How can a small protein grip a surface where oily side chains lie right beside charged ones? It has to cover the nonpolar patches without depriving polar groups of partners. The target here is a DinB superfamily protein from Staphylococcaceae, and the binder is a 78-residue minibinder. All structures and outcomes are computed, so better or worse refers to a modelled interface that no experiment has checked.

Target sequence: MDVKFPIGKLDVPENVTLENIREWNAQTETFTKRLRETVDGLSEDELNKTYREGAWNVRQLVHHIADSQMNMFQRLKLALTDDAPTVPGFVQDEWAVQPDTELPVESSIKMLEGINEKLLHWVKV

Starting binder: MDIMEKIFDKLKEHQLLKIYFTSLENVIRFAKKFGSDDEEELLKAFTFMINELSDDPFNVDNIDHDELIEKYKEKKKQ

Predicted structure:
């Protein structure tokens, strides 16, 4: 499988400006609330849905977002505090089948709330 | 809208944010390694990192940071 999920090509600016950065920071600020609104009230059937056989289900996708964000936050702090830090690989498929992915998605929403709050404080300075 | 489509929209949003913060990470690594603090230079490095990472967005979590930084450094010499 070549891709984890079909999202198409990302639209990125040809030249990054300070306005682009402000927009991305604003998107970060509201992302977790918008994700929570998307997943609030989902049934078990909806959480177990996949776009095709063998793909991650909705529950796994939401937990993946938090796991990925946590790994990214750690990398960013290591880059700030260490000269040439060694960063462990993130084996997404192995993380997606761990027992904690059986939890309600709220656990990962709470993770994202804390992580994004800390990220936003860092970039505002 | 189907729940799967809504989730894919959020994943796409998140992937863009990962590229943004991963690019910021690598600009920091570049700045520390080569002592750069010029805003114009850092925005150019940021542009390079954003575009390089967006070409293979699913690899963002496991990129070779040293390779990416050296690639930008070599481009800058030209």
């Amino acid at each position: 499988m070549d891709v984890k999920f079909p999202i198409g090509k990302l639209d990125v600016p040809e030249n990054v400006t300070l306005e682009n950065i402000r927009e991305w920071n604003a998107q970060t600020e509201t992302f977790t609330k918008r994700l929570r609104e998307t997943v609030d009230g989902l049934s078990e059937d909806e959480l177990n849905k996949t776009y095709r056989e063998g793909a991650w289900n909705v529950r796994q996708l939401v937990h993946h977002i938090a796991d990925s964000q946590m790994n990214m936050f750690q990398r960013l702090k290591l880059a700030l505090t260490d000269d040439a830090p060694t960063v462990p690989g993130f084996v997404q498929d192995e993380w997606a089948v761990q027992p904690d992915t059986e939890l309600p998605v709220e656990s990962s929403i709470k993770m994202l709330e804390g992580i994004n709050e800390k990220l936003l404080h860092w970039v505002k300075v | 809208m189907d729940i799967m489509e809504k989730i894919f929209d959020k994943l796409k949003e998140h992937q863009l944010l990962k590229i943004y913060f991963t690019s910021l990470e690598n600009v920091i690594r570049f700045a520390k390694k080569f002592g750069s603090d010029d805003e114009e230079e850092l925005l150019k490095a940021f542009t390079f990192m954003i575009n390089e990472l967006s070409d293979d967005p699913f690899n963002v979590d496991n990129i070779d940071h040293d390779e990416l930084i050296e690639k930008y450094k070599e481009k800058k010499k030209q």

Each variant makes substitutions in the incumbent, the best binder so far, and is compared with it.

What does E25→Y do? In the binder's first helix, E25 lies against target R75 and L76 and forms a salt bridge with the arginine. The substitution is predicted to impair binding. Tyrosine reaches target L76, L80 and W122, but the salt bridge disappears, as does binder T22's hydrogen bond to R75. The added nonpolar contact probably cannot repay those losses.

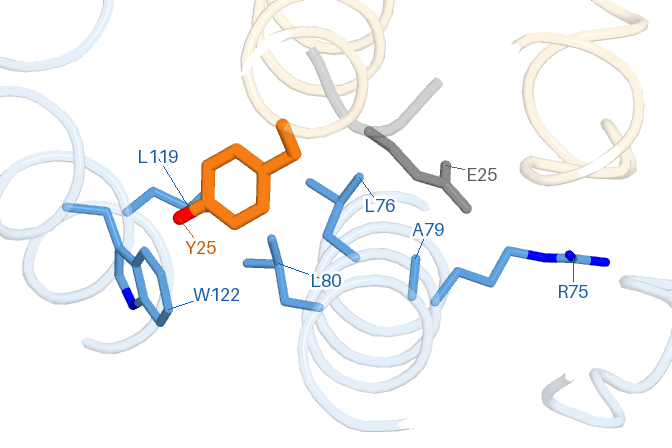
E25→Y near target R75, L76, L80 and W122, with the old side chain gray, the new one orange and target residues blue. These views use one predicted model apiece and draw its polar contacts as dashes; the text counts only contacts that most of the models share.

How do K10→L, Q15→L and D55→E fare together? Binder K10 meets target F31, L35 and the similarly charged R34, Q15 touches target I7 and L10, and D55, in the second helix, has no lasting partner. The variant is a better predicted binder and becomes the incumbent. The leucine at 10 covers target F31, L35 and T38, L15 touches target I7, and E55 pairs with target K9. Relieved repulsion and the new salt bridge may both help, but their shares are unknown.

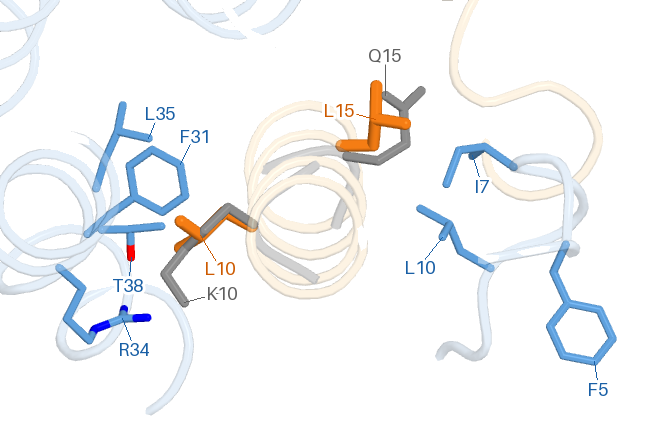
K10→L and Q15→L with target I7, L10, F31, R34, L35 and T38.

What follows from I7→M, where the binder's isoleucine rests on target V58 and L61? Predicted binding is essentially unchanged, so the incumbent stays. Methionine meets the same residues, suggesting that this patch accepts either nonpolar shape.

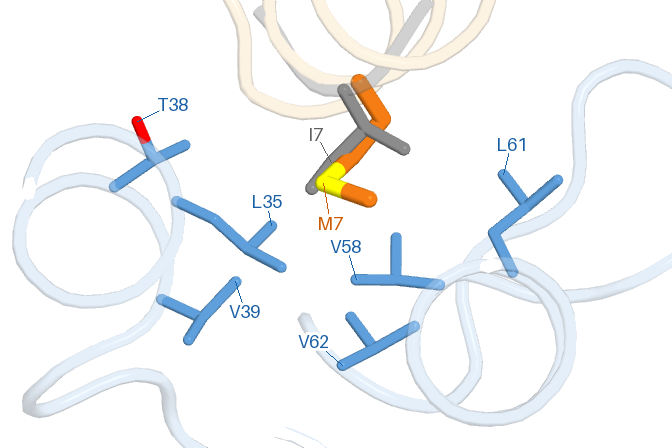
I7→M beside target V58 and L61.

How about P57→Y, replacing a binder loop proline that touches target L10? The prediction is about level. Tyrosine keeps that contact and hydrogen-bonds to the backbone of target G8, but small packing losses elsewhere may offset the gain.

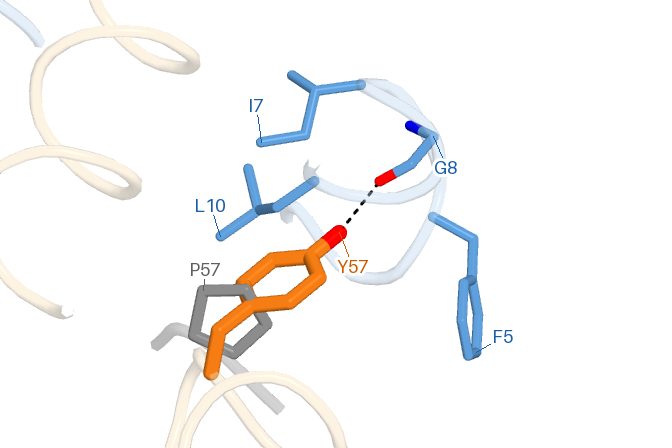
P57→Y with target I7, G8 and L10.

What happens with H14→T, Y20→E and V60→W? Binder H14 contacts target F31, I65, S68 and Q69, hydrogen-bonding to S68. Y20 covers target I21, W24 and N25, while V60 only grazes target R75. This variant comes out far behind in the prediction. Threonine retains only F31, glutamate loses W24 while still bonding to N25, and tryptophan gains nothing. Removing two well-seated rings is a plausible cause, though the three effects cannot be separated.

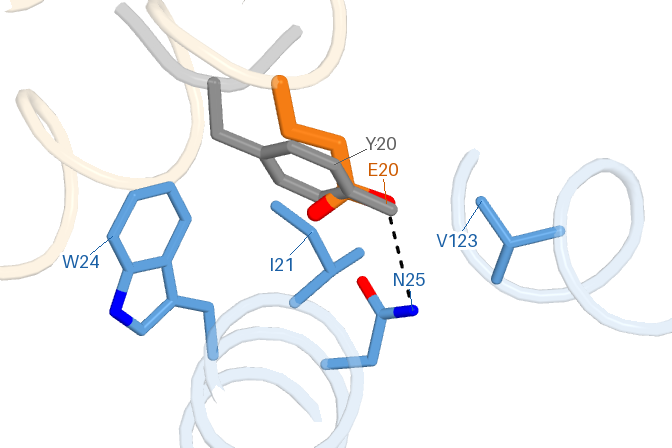
Y20→E with target I21, W24 and N25.

Where does T22→L lead, given that this binder threonine hydrogen-bonds to target R75? It is predicted to destabilize the complex. Leucine leans on target M72 and R75 but cannot replace the hydroxyl's bond. That loss probably matters, even though the arginine finds other partners.

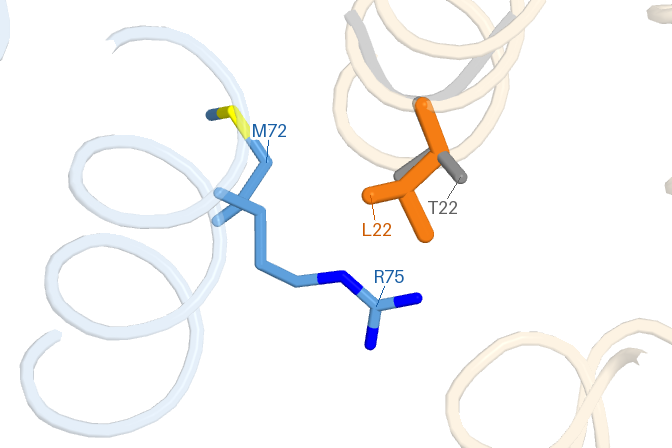
T22→L beside target M72 and R75.

What of L10→Q, R29→L and N62→D? Binder L10 covers target F31, L35 and T38, while R29 and N62 hydrogen-bond to the backbones of target P85 and F90, respectively. The combination is predicted to bind worse. Glutamine gives up F31 but bonds to the backbone of L35, L29 touches target A79 and P85, and D62 has no stable contact. The backbone bonds lost at 29 and 62 may be responsible.

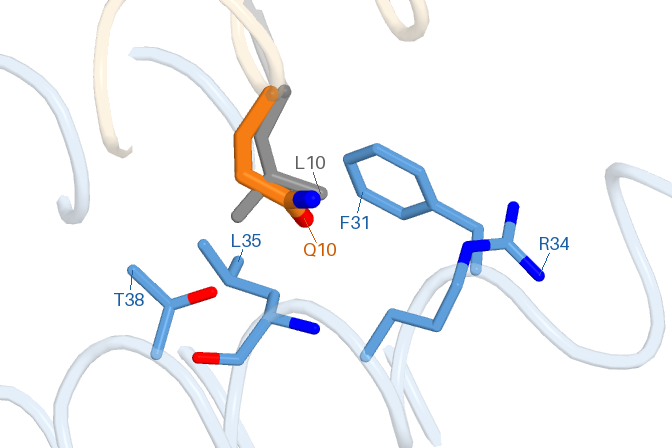
L10→Q with target F31, R34, L35 and T38.

What does N62→V do alone, at the binder loop residue that bonds to target F90? The result is a poorer predicted binder. Valine merely brushes F90, and its side chain cannot hydrogen-bond, which suggests that the asparagine's amide helps secure this loop.

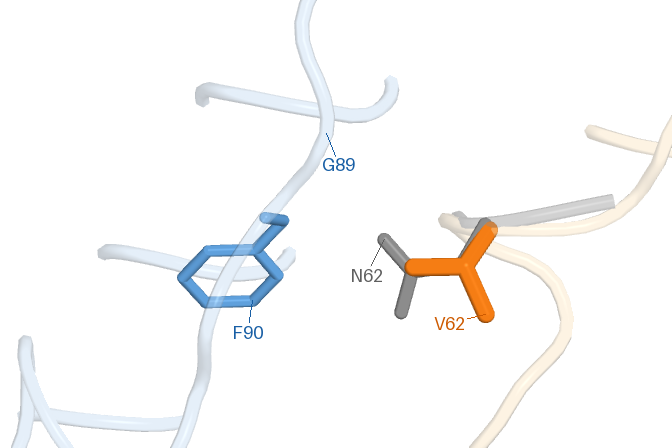
N62→V near target G89 and F90.

How does L10→Q fare alongside S54→E and E55→D? Besides binder L10's contacts with target F31, L35 and T38, these involve S54's contact with target V12 and E55's salt bridge to target K9. Predicted binding holds steady, and the incumbent remains. Glutamine keeps only L35, E54 still touches V12, and D55 loses the bridge. Apparently neither the leucine nor the bridge is indispensable in this combination.

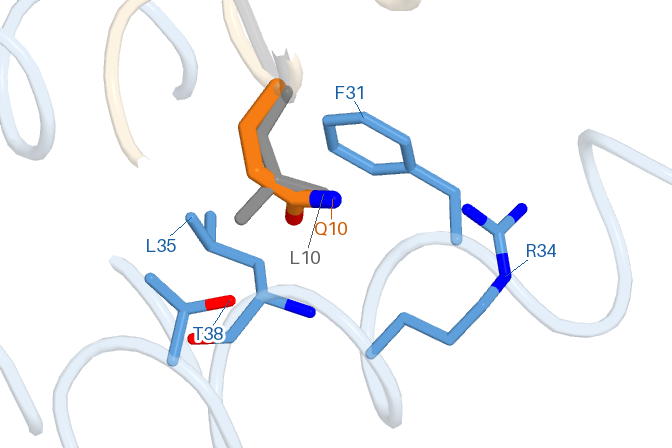
L10→Q among target F31, R34, L35 and T38.

What comes of M4→K, L16→M and K32→I? Binder M4 nestles against target K49, T50, Y51 and V58, L16 makes only glancing contact, and K32 hydrogen-bonds to the backbones of target A79, L80 and D82. The set is predicted to impair binding. M16 gains target V12 and W24, but the lysine at 4 retains only Y51, and I32 scarcely reaches A79. Weaker attachment at both ends of the first helix may outweigh the gain in its middle.

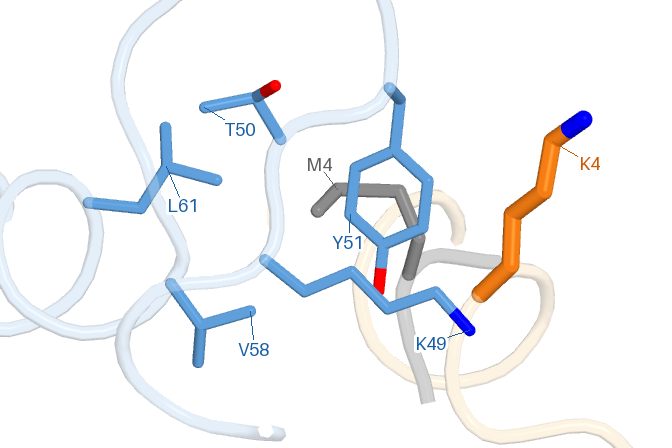
M4→K with target K49, T50, Y51 and V58.

What is the effect of F58→W? This binder loop residue touches target I7, and its backbone bonds to target Q92. The variant roughly ties in the prediction and is not kept. Tryptophan preserves both interactions, adds target K4, W56 and H64, and bonds to the backbone of target F5. These contacts leave the lack of improvement unexplained.

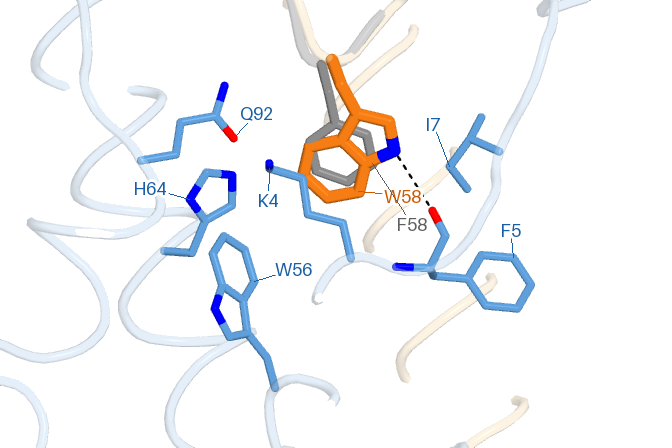
F58→W with target K4, F5, I7, W56, H64 and Q92.

And V60→W alone, where the binder's valine hardly meets target R75? It comes out behind in the prediction. Tryptophan makes equally little contact, and binder H14 loses its packing against target S68. The bulky ring might disturb the loop, but the contacts offer no clear cause.

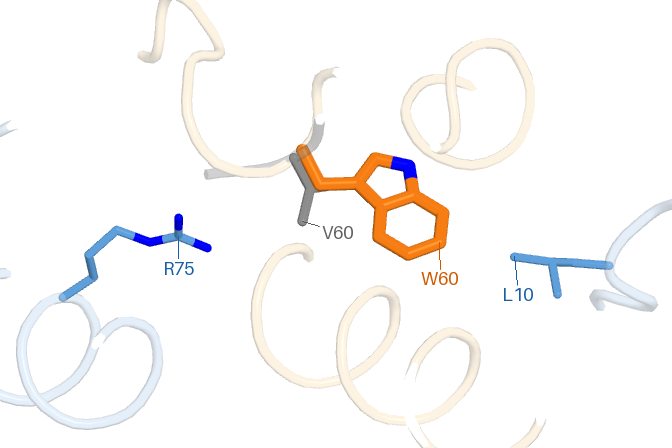
V60→W with target L10 and R75.

How do M4→Q, I19→Q and E25→W perform? Binder M4 lies on target K49, T50, Y51 and V58, I19 touches target L10, and E25 pairs with target R75. Together they are predicted to destabilize the complex. Q4 loses V58, Q19 keeps its contact, and W25 meets target R75, A79 and V87 without a salt bridge. This echoes E25→Y, although the glutamines may share the blame.

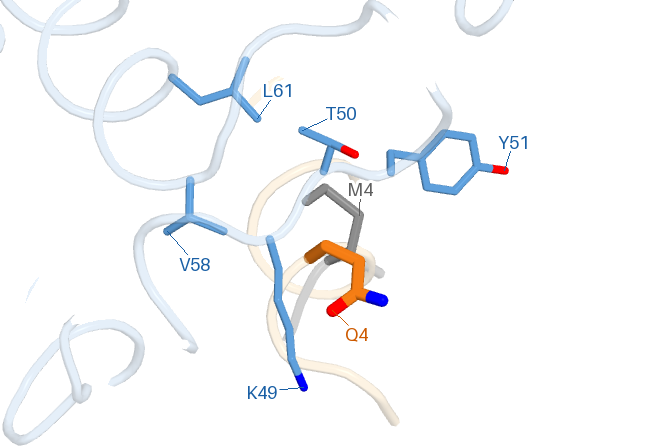
M4→Q with target K49, T50, Y51 and V58.

What does E55→D do by itself, shortening the binder side chain that pairs with target K9? The prediction shows no real difference, and E55 stays. Aspartate forms the salt bridge in this model, so the length of the acid seems to matter little.

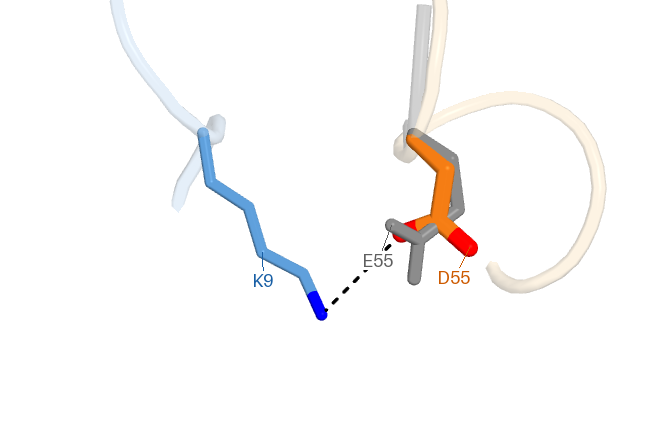
E55→D beside target K9.

What about F46→L, where the binder's second helix meets target V16 and I21? This substitution is predicted to improve binding, giving a new incumbent. Leucine keeps both partners, and binder E39 now contacts target L18. The smaller side chain may let the helix settle more comfortably, though the contact changes are modest.

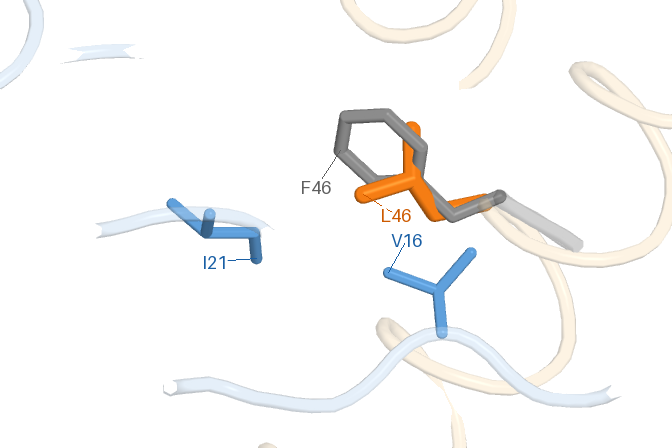
F46→L against target V16 and I21.

What results from L10→K, F21→Y and D61→F? Binder L10 covers target F31, L35 and T38, F21 sits among target T28, M72 and L119, and D61 forms a salt bridge with target R75. The variant is predicted to bind much worse. Lysine again places a positive charge near target R34. Tyrosine adds hydrogen bonds to target N25 and T28, while F61 packs broadly but forfeits the bridge. Repulsion, the lost ion pair and the cost of burying a hydroxyl could each contribute.

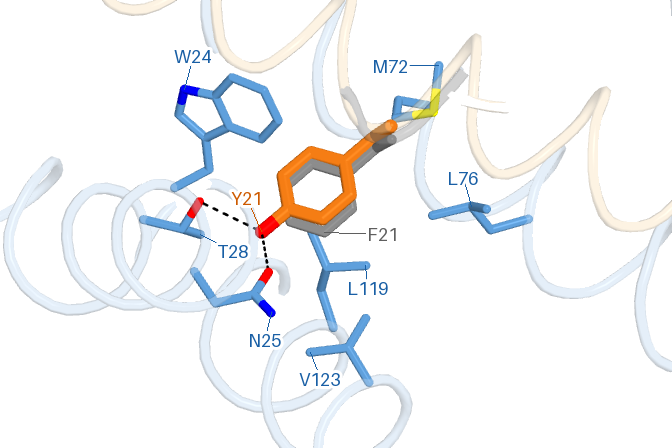
F21→Y with target N25, T28, M72, L76 and L119.

How does I7→M behave in this incumbent, whose isoleucine still rests on target V58 and L61? Predicted binding again stays about the same, and isoleucine is retained. Methionine also reaches target L35, but binder M4 and L11 each lose a contact, perhaps cancelling the benefit.

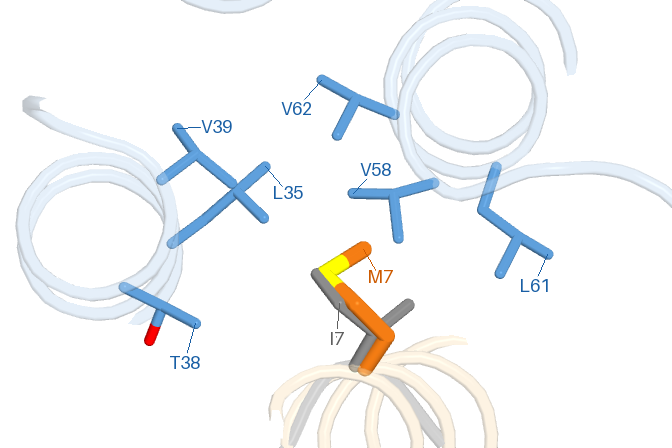
I7→M with target L35, V58 and L61.

What does I28→W do where the binder lies against target A79 and L80? It makes a poorer predicted binder. Tryptophan keeps only L80, while binder R29 and K32 lose their bonds to the backbones of target P85 and A79. The large ring probably displaces this end of the helix.

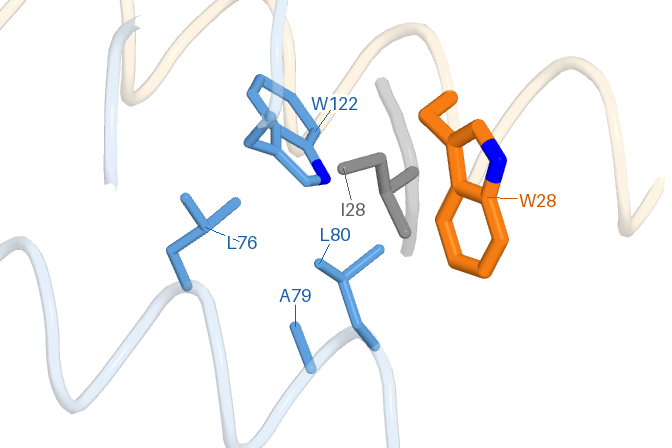
I28→W near target L76, A79, L80 and W122.

The best design overall carries K10→L, Q15→L, D55→E and F46→L. It is predicted to bind far better than the starting design, and its interface is modelled with confidence.

Final binder: MDIMEKIFDLLKEHLLLKIYFTSLENVIRFAKKFGSDDEEELLKALTFMINELSEDPFNVDNIDHDELIEKYKEKKKQ

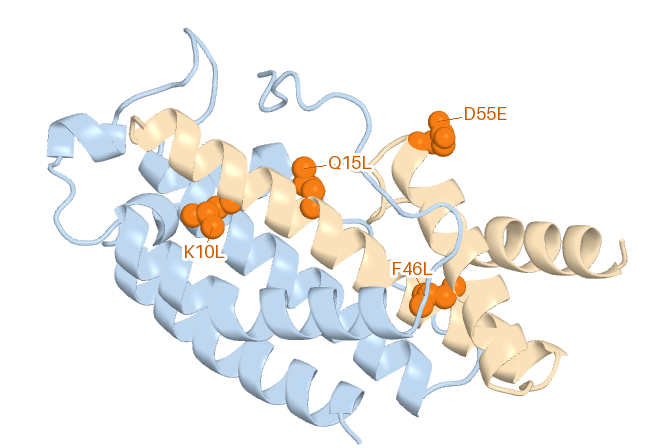
The final complex, with the target pale blue, the binder pale orange and side chains that differ from the start as orange spheres.

For this target, the predictions favor a long helix with nonpolar side chains of moderate size. These include methionine at binder position 4 against target Y51 and V58, isoleucine or methionine at 7 against target V58 and L61, and isoleucine at 28 against target A79 and L80. In the second helix, leucine at 46 is preferred to phenylalanine. Binder H14, Y20 and F21 are central to the modelled interface and look worth keeping, as does an uncharged residue at 10 near target R34, though all were tested only in combinations.

The predictions also favor specific polar partners. Target R75 is served by a hydroxyl at binder position 22 and acids at 25 and 61, while binder N62, and probably R29 and K32, anchor the target's backbone. Positions 55, 57 and 58 tolerate the changes tried. The things to avoid are trading those polar partners for hydrophobic bulk, putting tryptophan at 28 or 60 and, probably, placing a positive charge beside target R34.